# Nanobody design against a Nitrospinota phosphatase-like domain

The target is the beta-lactamase hydrolase-like protein phosphatase-like domain-containing protein from a Nitrospinota bacterium.

Target sequence: MEYFELAENLVFGRQPGRKDMQTLADQGIRTLVNVRMADEEEPELPPDAEREAAHELGMNFVHIPVNAANISDELSGEIHQKLSEARKDGPVYVH

Starting nanobody, numbered sequentially rather than by an antibody scheme: DVQLVESGGGLVQPGGSLRLSCAASESIFSNYPMAWYRQGPGEQRELVAVILGNGFALYADSVKGRFTISRDNAKNMVYLLMSNLRPEDTAVYYCNRFGGDPWGQGTQVTVSS

Folding the sequences together gives this model.
């Protein structure tokens, strides 16, 4: 799975499909952070399915839905705080 | 077939500010992440900031709190507002979308007294 490193234990990439989830686990990703809306058209995996797949593969999962209507400094700060905590446990993949 | 043109660079004193712009030749759909990279002399190109289609932004630790990435999807523009600039921010800055578009020429930022 191709991804780009922003900082230690923080990487960014595209939305993973089911096969990609195994690849991310094999690459050593410890936490998946999904900031997409649950009702996005044509998602690879709905957030509930992504959560189940992550847990089956031994990864943590965080879902914080963001769109243009709800993004704010407060929401961004909350997400960054959760990223900071998750990075302590190992590599975090954001999509 | 999408061309990205960076602009807004220049010579600035330490502590100063610049606003970089990235213009796309064609529509960049709102679901594509956009990013700014930089490459200093003799260094590898490094990711500086990324902005998702929904407006959520992530930053490299070296620029967090000083740089702000933004996008205007209607105008096919991406911006990087750089403040409190330091000599180590000196680099050629490039914008790109996730997915491997060709690199543009970049825009030179030089921070020197």
């Amino acid at each position: 799975m191709e991804y780009f490193e922003l900082a230690e234990n923080l990487v960014f990439g595209r939305q993973p499909g089911r096969k990609d989830m195994q690849t991310l686990a094999d690459q050593g990703i410890r936490t998946l952070v999904n900031v997409r809306m649950a009702d996005e058209e044509e998602p690879e995996l709905p957030p509930d399915a992504e959560r189940e797949a992550a847990h089956e593969l031994g990864m943590n999962f965080v879902h914080i839905p963001v769109n243009a209507a709800n993004i704010s400094d407060e929401l961004s700060g909350e997400i960054h705080q959760k990223l900071s905590e998750a990075r302590k446990d190992g590599p975090v993949y954001v999509h | 077939d999408v061309q990205l043109v960076e602009s807004g660079g220049g010579l600035v004193q330490p502590g100063g500010s610049l606003r970089l712009s990235c213009a796309a030749s064609e529509s960049i759909f709102s679901n594509y992440p956009m990013a700014w990279y930089r490459q200093g002399p003799g260094e590898q190109r490094e990711l500086v900031a990324v902005i998702l289609g929904n407006g959520f932004a992530l930053y490299a630790d070296s620029v967090k709190g000083r740089f702000t990435i933004s996008r205007d999807n209607a105008k096919n523009m991406v911006y990087l507002l750089m403040s409190n600039l330091r000599p180590e921010d000196t680099a050629v800055y490039y914008c790109n979308r996730f997915g491997g578009d060709p690199w543009g020429q970049g825009t030179q930022v030089t921070v020197s007294s």

All structures and outcomes here are computed predictions, plausible but untested by experiment.

## Candidate 1

Q: In the binder's CDR2, Leu52 packs on target Phe12 and Gly55 grazes Ile71. After mutating leucine 52 to proline and glycine 55 to threonine, does it hold on as well?

A: No, it is predicted to hold less well than its parent, the starting design. No reliable pose emerges, so contacts cannot explain the loss.

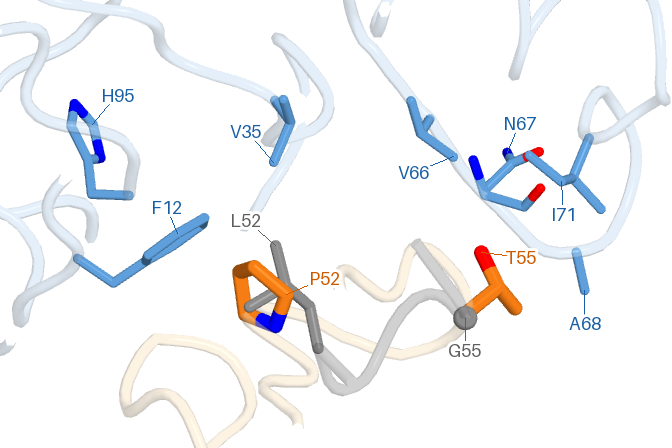
Leucine 52 to proline and glycine 55 to threonine near target Phe12 and Ile71, with old side chains gray, new ones orange and target residues blue. Each close-up shows one of several predicted models, with close polar atoms joined by dashes; the text counts only contacts that most of the models share.

## Candidate 2

Q: Binder Asn54 hydrogen-bonds to the target backbone at Val35 and Val66 and packs on Val66 and Asn67. Does asparagine 54 to leucine weaken the interaction?

A: No, predicted binding is essentially unaffected, and the parent stays. Leucine packs on target Glu40 and Asn67. New hydrogen bonds from CDR1 to target Gln15 and Arg36 may offset those lost.

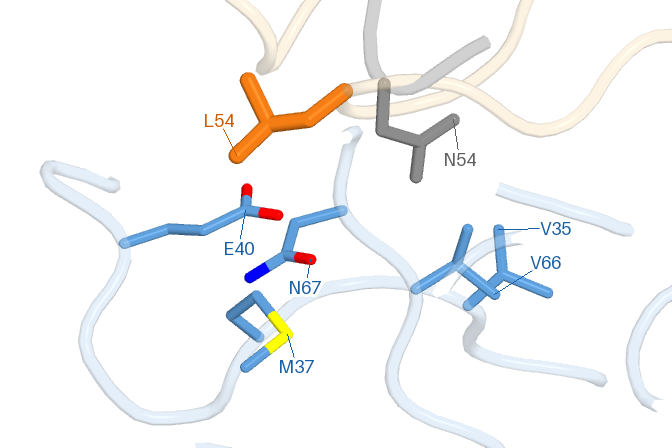
Asparagine 54 to leucine, with target Val35, Glu40, Val66 and Asn67.

## Candidate 3

Q: At that same backbone-bonding position, compare asparagine 54 to tryptophan with the parent: which binds more tightly?

A: Neither; they look equivalent in the model, so asparagine stays. Tryptophan rests on target Asn67 and Ala68, suggesting room for bulk and little dependence on the hydrogen bonds.

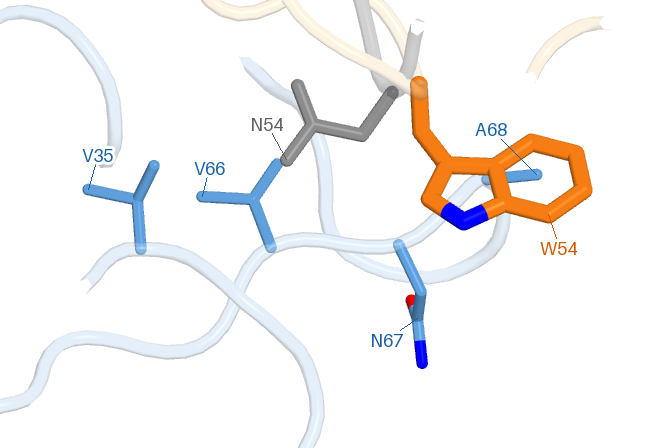
Asparagine 54 to tryptophan, with target Val66, Asn67 and Ala68.

## Candidate 4

Q: CDR3's Phe98 packs on target Phe4, Gly13 and Arg14. How does phenylalanine 98 to leucine stack up against the parent?

A: Ahead in predicted binding, making it the new parent. Leucine touches target Phe4 and Phe12, and may fit this hydrophobic patch better in the present setting.

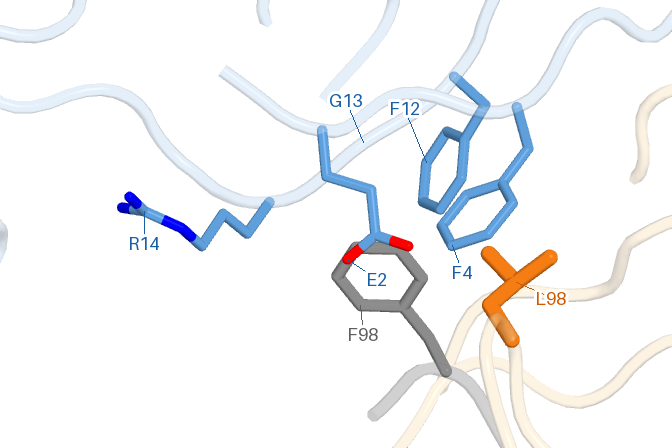
Phenylalanine 98 to leucine, with target Phe4, Phe12, Gly13 and Arg14.

## Candidate 5

Q: Binder Leu52 rests on target Phe12. Does leucine 52 to isoleucine improve binding?

A: No, it is predicted to bind worse and is dropped. Isoleucine meets target Val35, Val94 and His95, the pose shifts, and binder Asn54 loses target Val66 and Asn67. Branching near the backbone may misplace the loop.

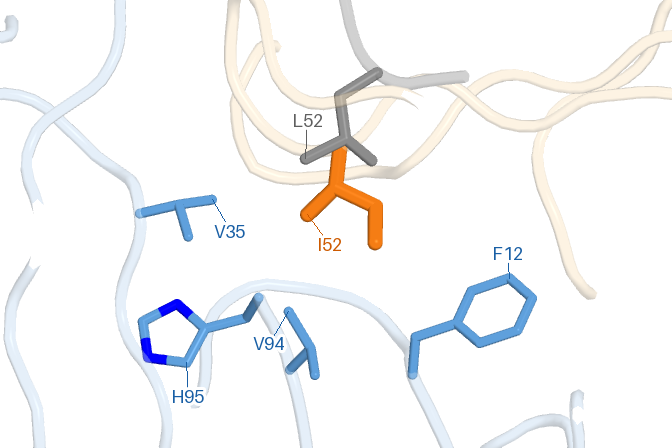
Leucine 52 to isoleucine, with target Phe12, Val35, Val94 and His95.

## Candidate 6

Q: Binder Asn54 contacts target Val66 and Asn67, while Gly99 grazes Phe4. Would a variant with asparagine 54 to serine and glycine 99 to methionine bind better or worse?

A: Better, by prediction, and it becomes the parent. Serine keeps the packing without the hydrogen bond to target Val66, and methionine covers Phe4 and Arg14. The added contact may help, but neither mutation is tested alone.

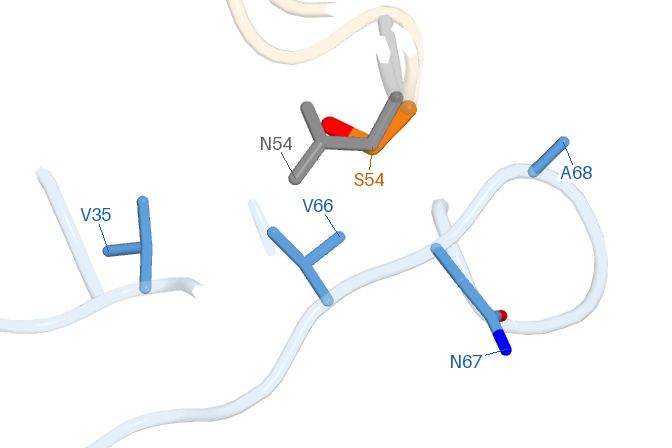
Asparagine 54 to serine, with target Val35, Val66, Asn67 and Ala68.

## Candidate 7

Q: CDR2's Leu58 packs on target Leu6, Phe12 and Val94. With leucine 58 to phenylalanine, does the binder hold on as well?

A: No, its predicted hold is far weaker, and the parent stays. The ring meets target Phe12 and Leu83 in a shifted pose. Binder Pro33 and Leu52 leave Phe12, and Ala57 loses its backbone hydrogen bond to target His80. This parent seems to accommodate the bulk poorly.

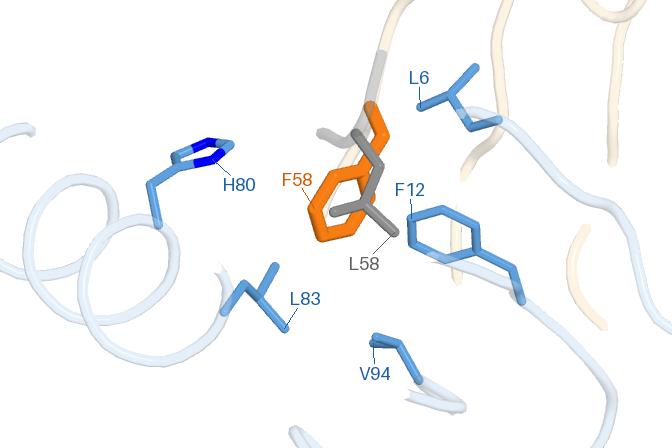
Leucine 58 to phenylalanine, with target Leu6, Phe12, Leu83 and Val94.

## Candidate 8

Q: Binder Ser54 packs on target Val66 and Asn67, and Tyr59 brushes Leu6. Do serine 54 to alanine and tyrosine 59 to phenylalanine weaken the interaction?

A: Yes, the modelled interaction weakens, so both are dropped. Each new residue only skims the target, and the pose shifts, pulling binder Leu58 off target Phe12 and Val94. Either missing hydroxyl could matter.

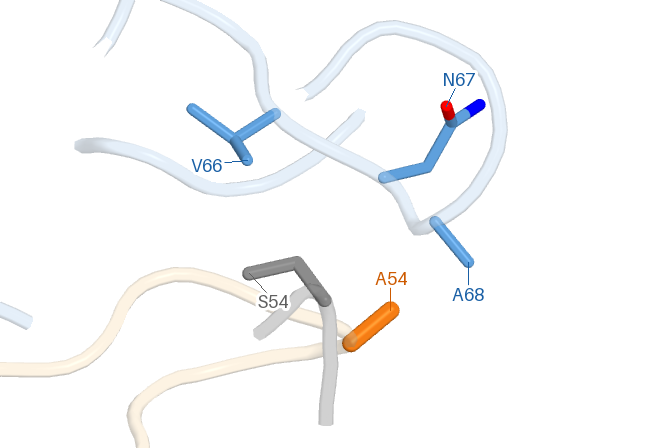
Serine 54 to alanine, with target Val66, Asn67 and Ala68.

## Candidate 9

Q: Binder Asn31, in CDR1, has no steady contact. Ala57's backbone bonds to target His80, and Leu98 packs on Phe4 and Phe12. Which binds more tightly, the parent or a variant with asparagine 31 to histidine, alanine 57 to threonine and leucine 98 to phenylalanine?

A: Neither, in the model, and the parent stays. Histidine finds no steady partner, threonine keeps the backbone bond, and phenylalanine adds target Gly13.

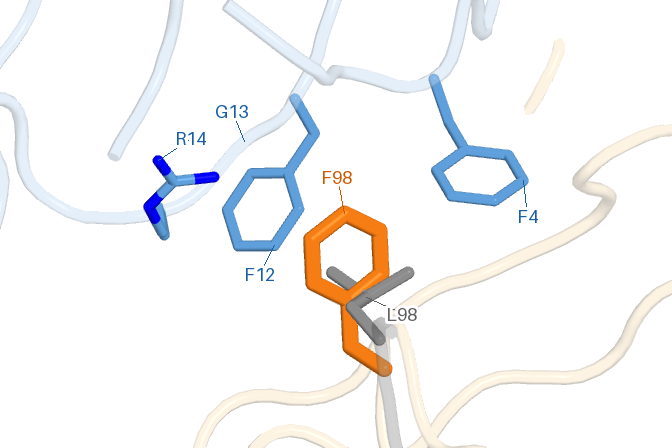
Leucine 98 to phenylalanine, with target Phe4, Phe12, Gly13 and Arg14.

## Candidate 10

Q: How does leucine 98 to phenylalanine alone, at the contact with target Phe4 and Phe12, stack up?

A: Roughly level in predicted binding, so leucine stays. The ring again adds target Gly13, and binder Tyr37 reaches Phe4. Leucine's earlier advantage apparently depends on the surrounding residues.

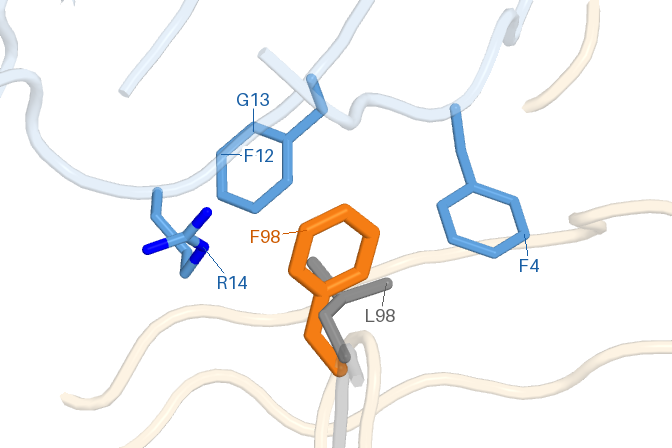
Leucine 98 to phenylalanine alone, with target Phe4, Phe12 and Gly13.

## Candidate 11

Q: Binder Asn31 lacks a steady partner, and Leu58 touches target Leu6, Phe12 and Val94. Do asparagine 31 to histidine and leucine 58 to phenylalanine improve binding?

A: No, predicted binding is worse, and the parent stays. The pose shifts and the ring meets target Phe12, His80 and Leu83. Histidine's new backbone hydrogen bond to target Arg36 may soften the loss seen with Phe58 alone.

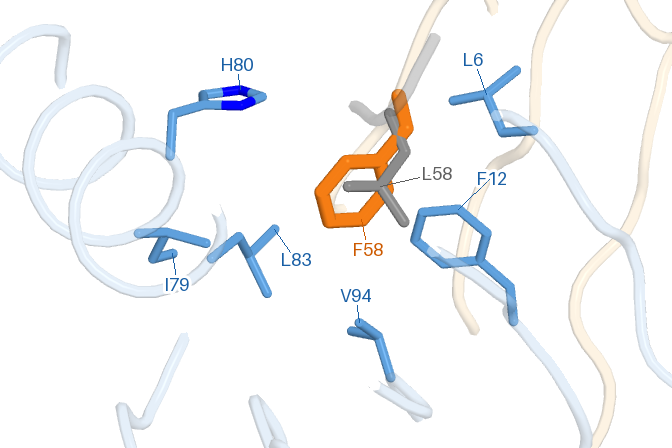
Leucine 58 to phenylalanine, with target Phe12, His80 and Leu83.

## Candidate 12

Q: Binder Met99 packs on target Phe4 and Arg14. Does combining methionine 99 to aspartate with asparagine 31 to histidine and leucine 58 to phenylalanine give better or worse binding?

A: Better, by prediction, and all three enter the parent. Phe58 packs on target Phe12, Ile79 and Leu83, framework Leu47 gains target Glu5 and Phe12, and His31 has no steady contact.

Only Asp99 separates this from candidate 11, so it makes the difference in this background. It merely grazes target Glu2, Phe4 and Arg14. Attraction to the arginine is possible, though no salt bridge appears.

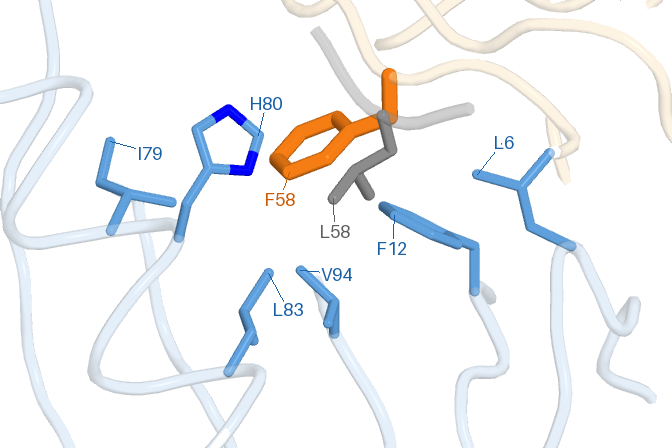
Leucine 58 to phenylalanine, with target Phe12, Ile79 and Leu83.

## Candidate 13

Q: Binder Ser54 touches target Val66 and Asn67, Phe58 touches Phe12, Ile79 and Leu83, and Tyr59 brushes Leu6. Does the hold survive serine 54 to leucine, phenylalanine 58 to methionine and tyrosine 59 to phenylalanine?

A: No, it is predicted to be far weaker, and the parent stays. Leucine reaches only target Ala68, methionine meets Leu10, His80 and Leu83, and Phe59 still brushes Leu6. Leaving target Phe12 may hurt, but no mutation is isolated.

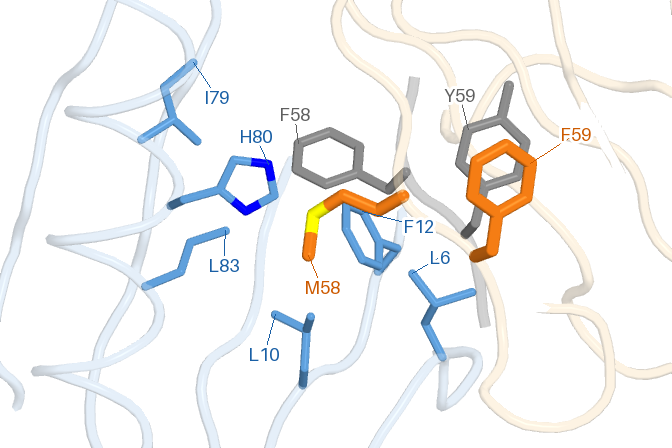
Phenylalanine 58 to methionine and tyrosine 59 to phenylalanine, with target Leu6, Leu10, Phe12 and Leu83.

## Candidate 14

Q: Binder Leu52 now packs on target Val35. Does leucine 52 to serine weaken the interaction?

A: Yes, the model predicts weakening, so leucine stays. Serine touches target Phe12 in a shifted pose. CDR1 gains hydrogen bonds, but binder Leu47 loses target Phe4, Glu5 and Phe12. A small polar residue probably underfills this site.

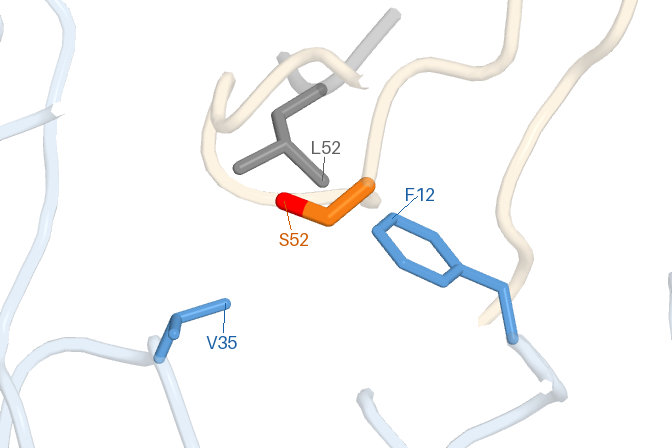
Leucine 52 to serine, with target Phe12 and Val35.

## Candidate 15

Q: Binder Phe56 covers target Val66, Ile71, Ser76 and Ile79, while Leu98 touches Phe12 and Gly13. Which binds more tightly, the parent or a variant with phenylalanine 56 to glutamate and leucine 98 to alanine?

A: The parent, by a wide predicted margin, so it stays. The pose shifts, glutamate keeps only target Ser76, with a hydrogen bond, and alanine hardly reaches the target. Lost hydrophobic packing at either site could be responsible.

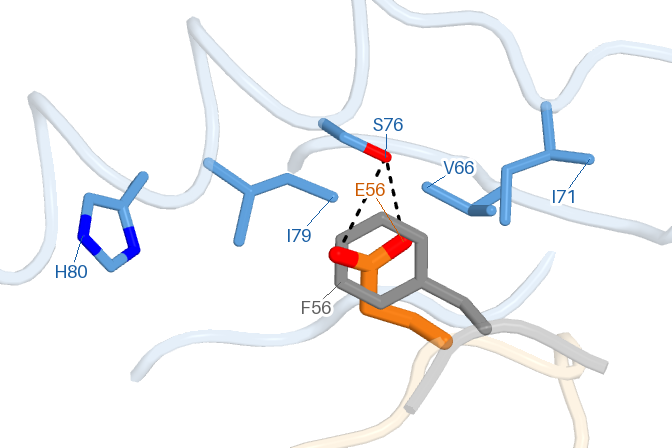
Phenylalanine 56 to glutamate, with target Val66, Ile71, Ser76 and Ile79.

## Candidate 16

Q: Binder Tyr59 only brushes target Leu6. How does tyrosine 59 to glutamate stack up?

A: Far behind in predicted binding, and it is dropped. Glutamate also brushes Leu6, so direct contacts explain little. Binder Tyr37 loses target Phe4, and Leu47 loses Glu5 and Phe12, hinting that tyrosine supports the interface indirectly.

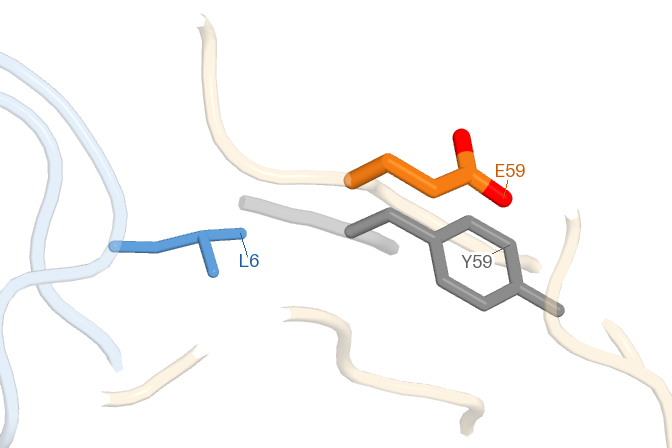
Tyrosine 59 to glutamate, with target Leu6.

## Candidate 17

Q: Binder Leu52 rests on target Val35. Does leucine 52 to phenylalanine improve binding?

A: Yes, predicted binding rises, giving a new parent. The ring spans target Phe12, Val35 and His95, and binder Phe58 gains His80. A large, flat side chain seems to fill this site better.

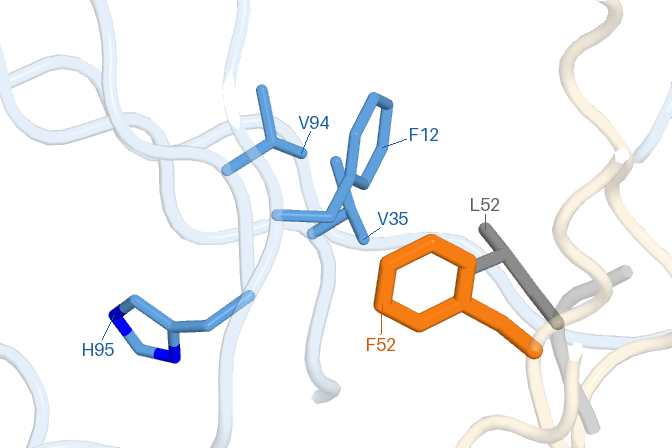
Leucine 52 to phenylalanine, with target Phe12, Val35 and His95.

## Candidate 18

Q: Binder Gly55 grazes target Ile71, Phe56 covers Val66, Ser76 and Ile79, and Leu98 touches Phe12 and Gly13. Would glycine 55 to glutamate, phenylalanine 56 to glycine and leucine 98 to methionine together bind better or worse?

A: Far worse, by prediction, so the parent stays. In a shifted pose, glutamate forms a backbone hydrogen bond with target Ser76 but lies near the like-charged Asp73. Glycine barely makes contact, and methionine keeps only target Phe12. Repulsion and lost packing probably outweigh binder Asp99's new salt bridge to target Arg36.

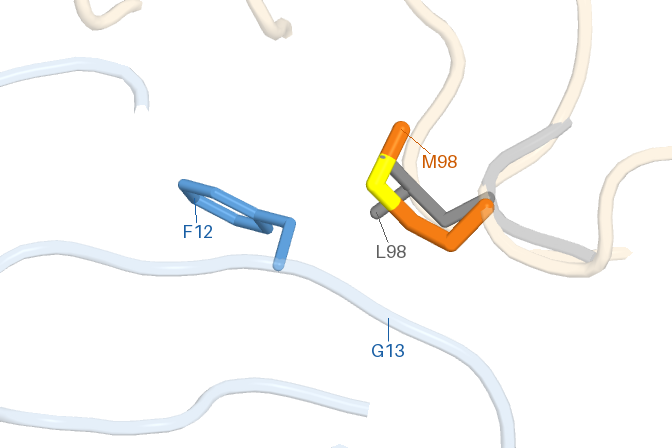
Leucine 98 to methionine near target Phe12 and Gly13, with the old binder overlaid on the new pose.

## What the target wants

Candidate 17 is the best overall, with a confidently modelled interface and far better predicted binding than the start. It carries His31, Phe52, Ser54, Phe58, Leu98 and Asp99.

Final sequence: DVQLVESGGGLVQPGGSLRLSCAASESIFSHYPMAWYRQGPGEQRELVAVIFGSGFAFYADSVKGRFTISRDNAKNMVYLLMSNLRPEDTAVYYCNRLDGDPWGQGTQVTVSS

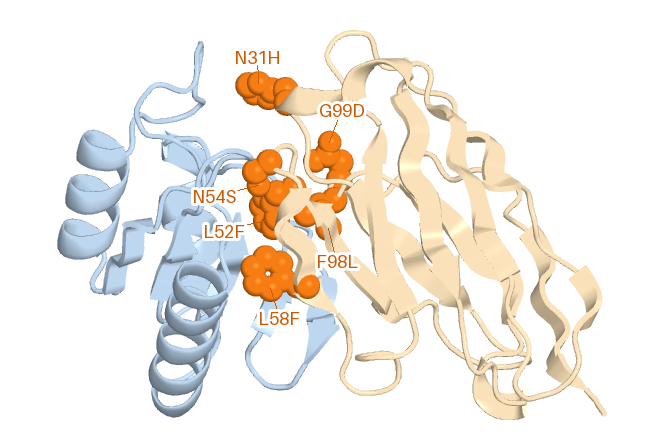
The final complex, with the target pale blue, the binder pale orange and side chains that differ from the start as orange spheres.

The predictions favor hydrophobic packing around target Phe12, supplied by binder Leu47, Val50, Phe52, Phe58 and Leu98. Binder Phe56 and Phe58 also cover the target helix around Ile79, and Tyr37 rests on target Phe4.

In the binder, they favor an aromatic ring at 52 and leucine or phenylalanine at 98. Phe58 is favored only in company with His31 and Asp99, the latter lying against target Arg14. Position 54 tolerates varied side chains in the starting design, with serine carried forward.

The predictions disfavor isoleucine or serine at 52 and glutamate at 59. Combinations that remove Phe56, Gly55 or Tyr59 also fare poorly, including one that places an acid beside target Asp73, although the individual causes remain unresolved.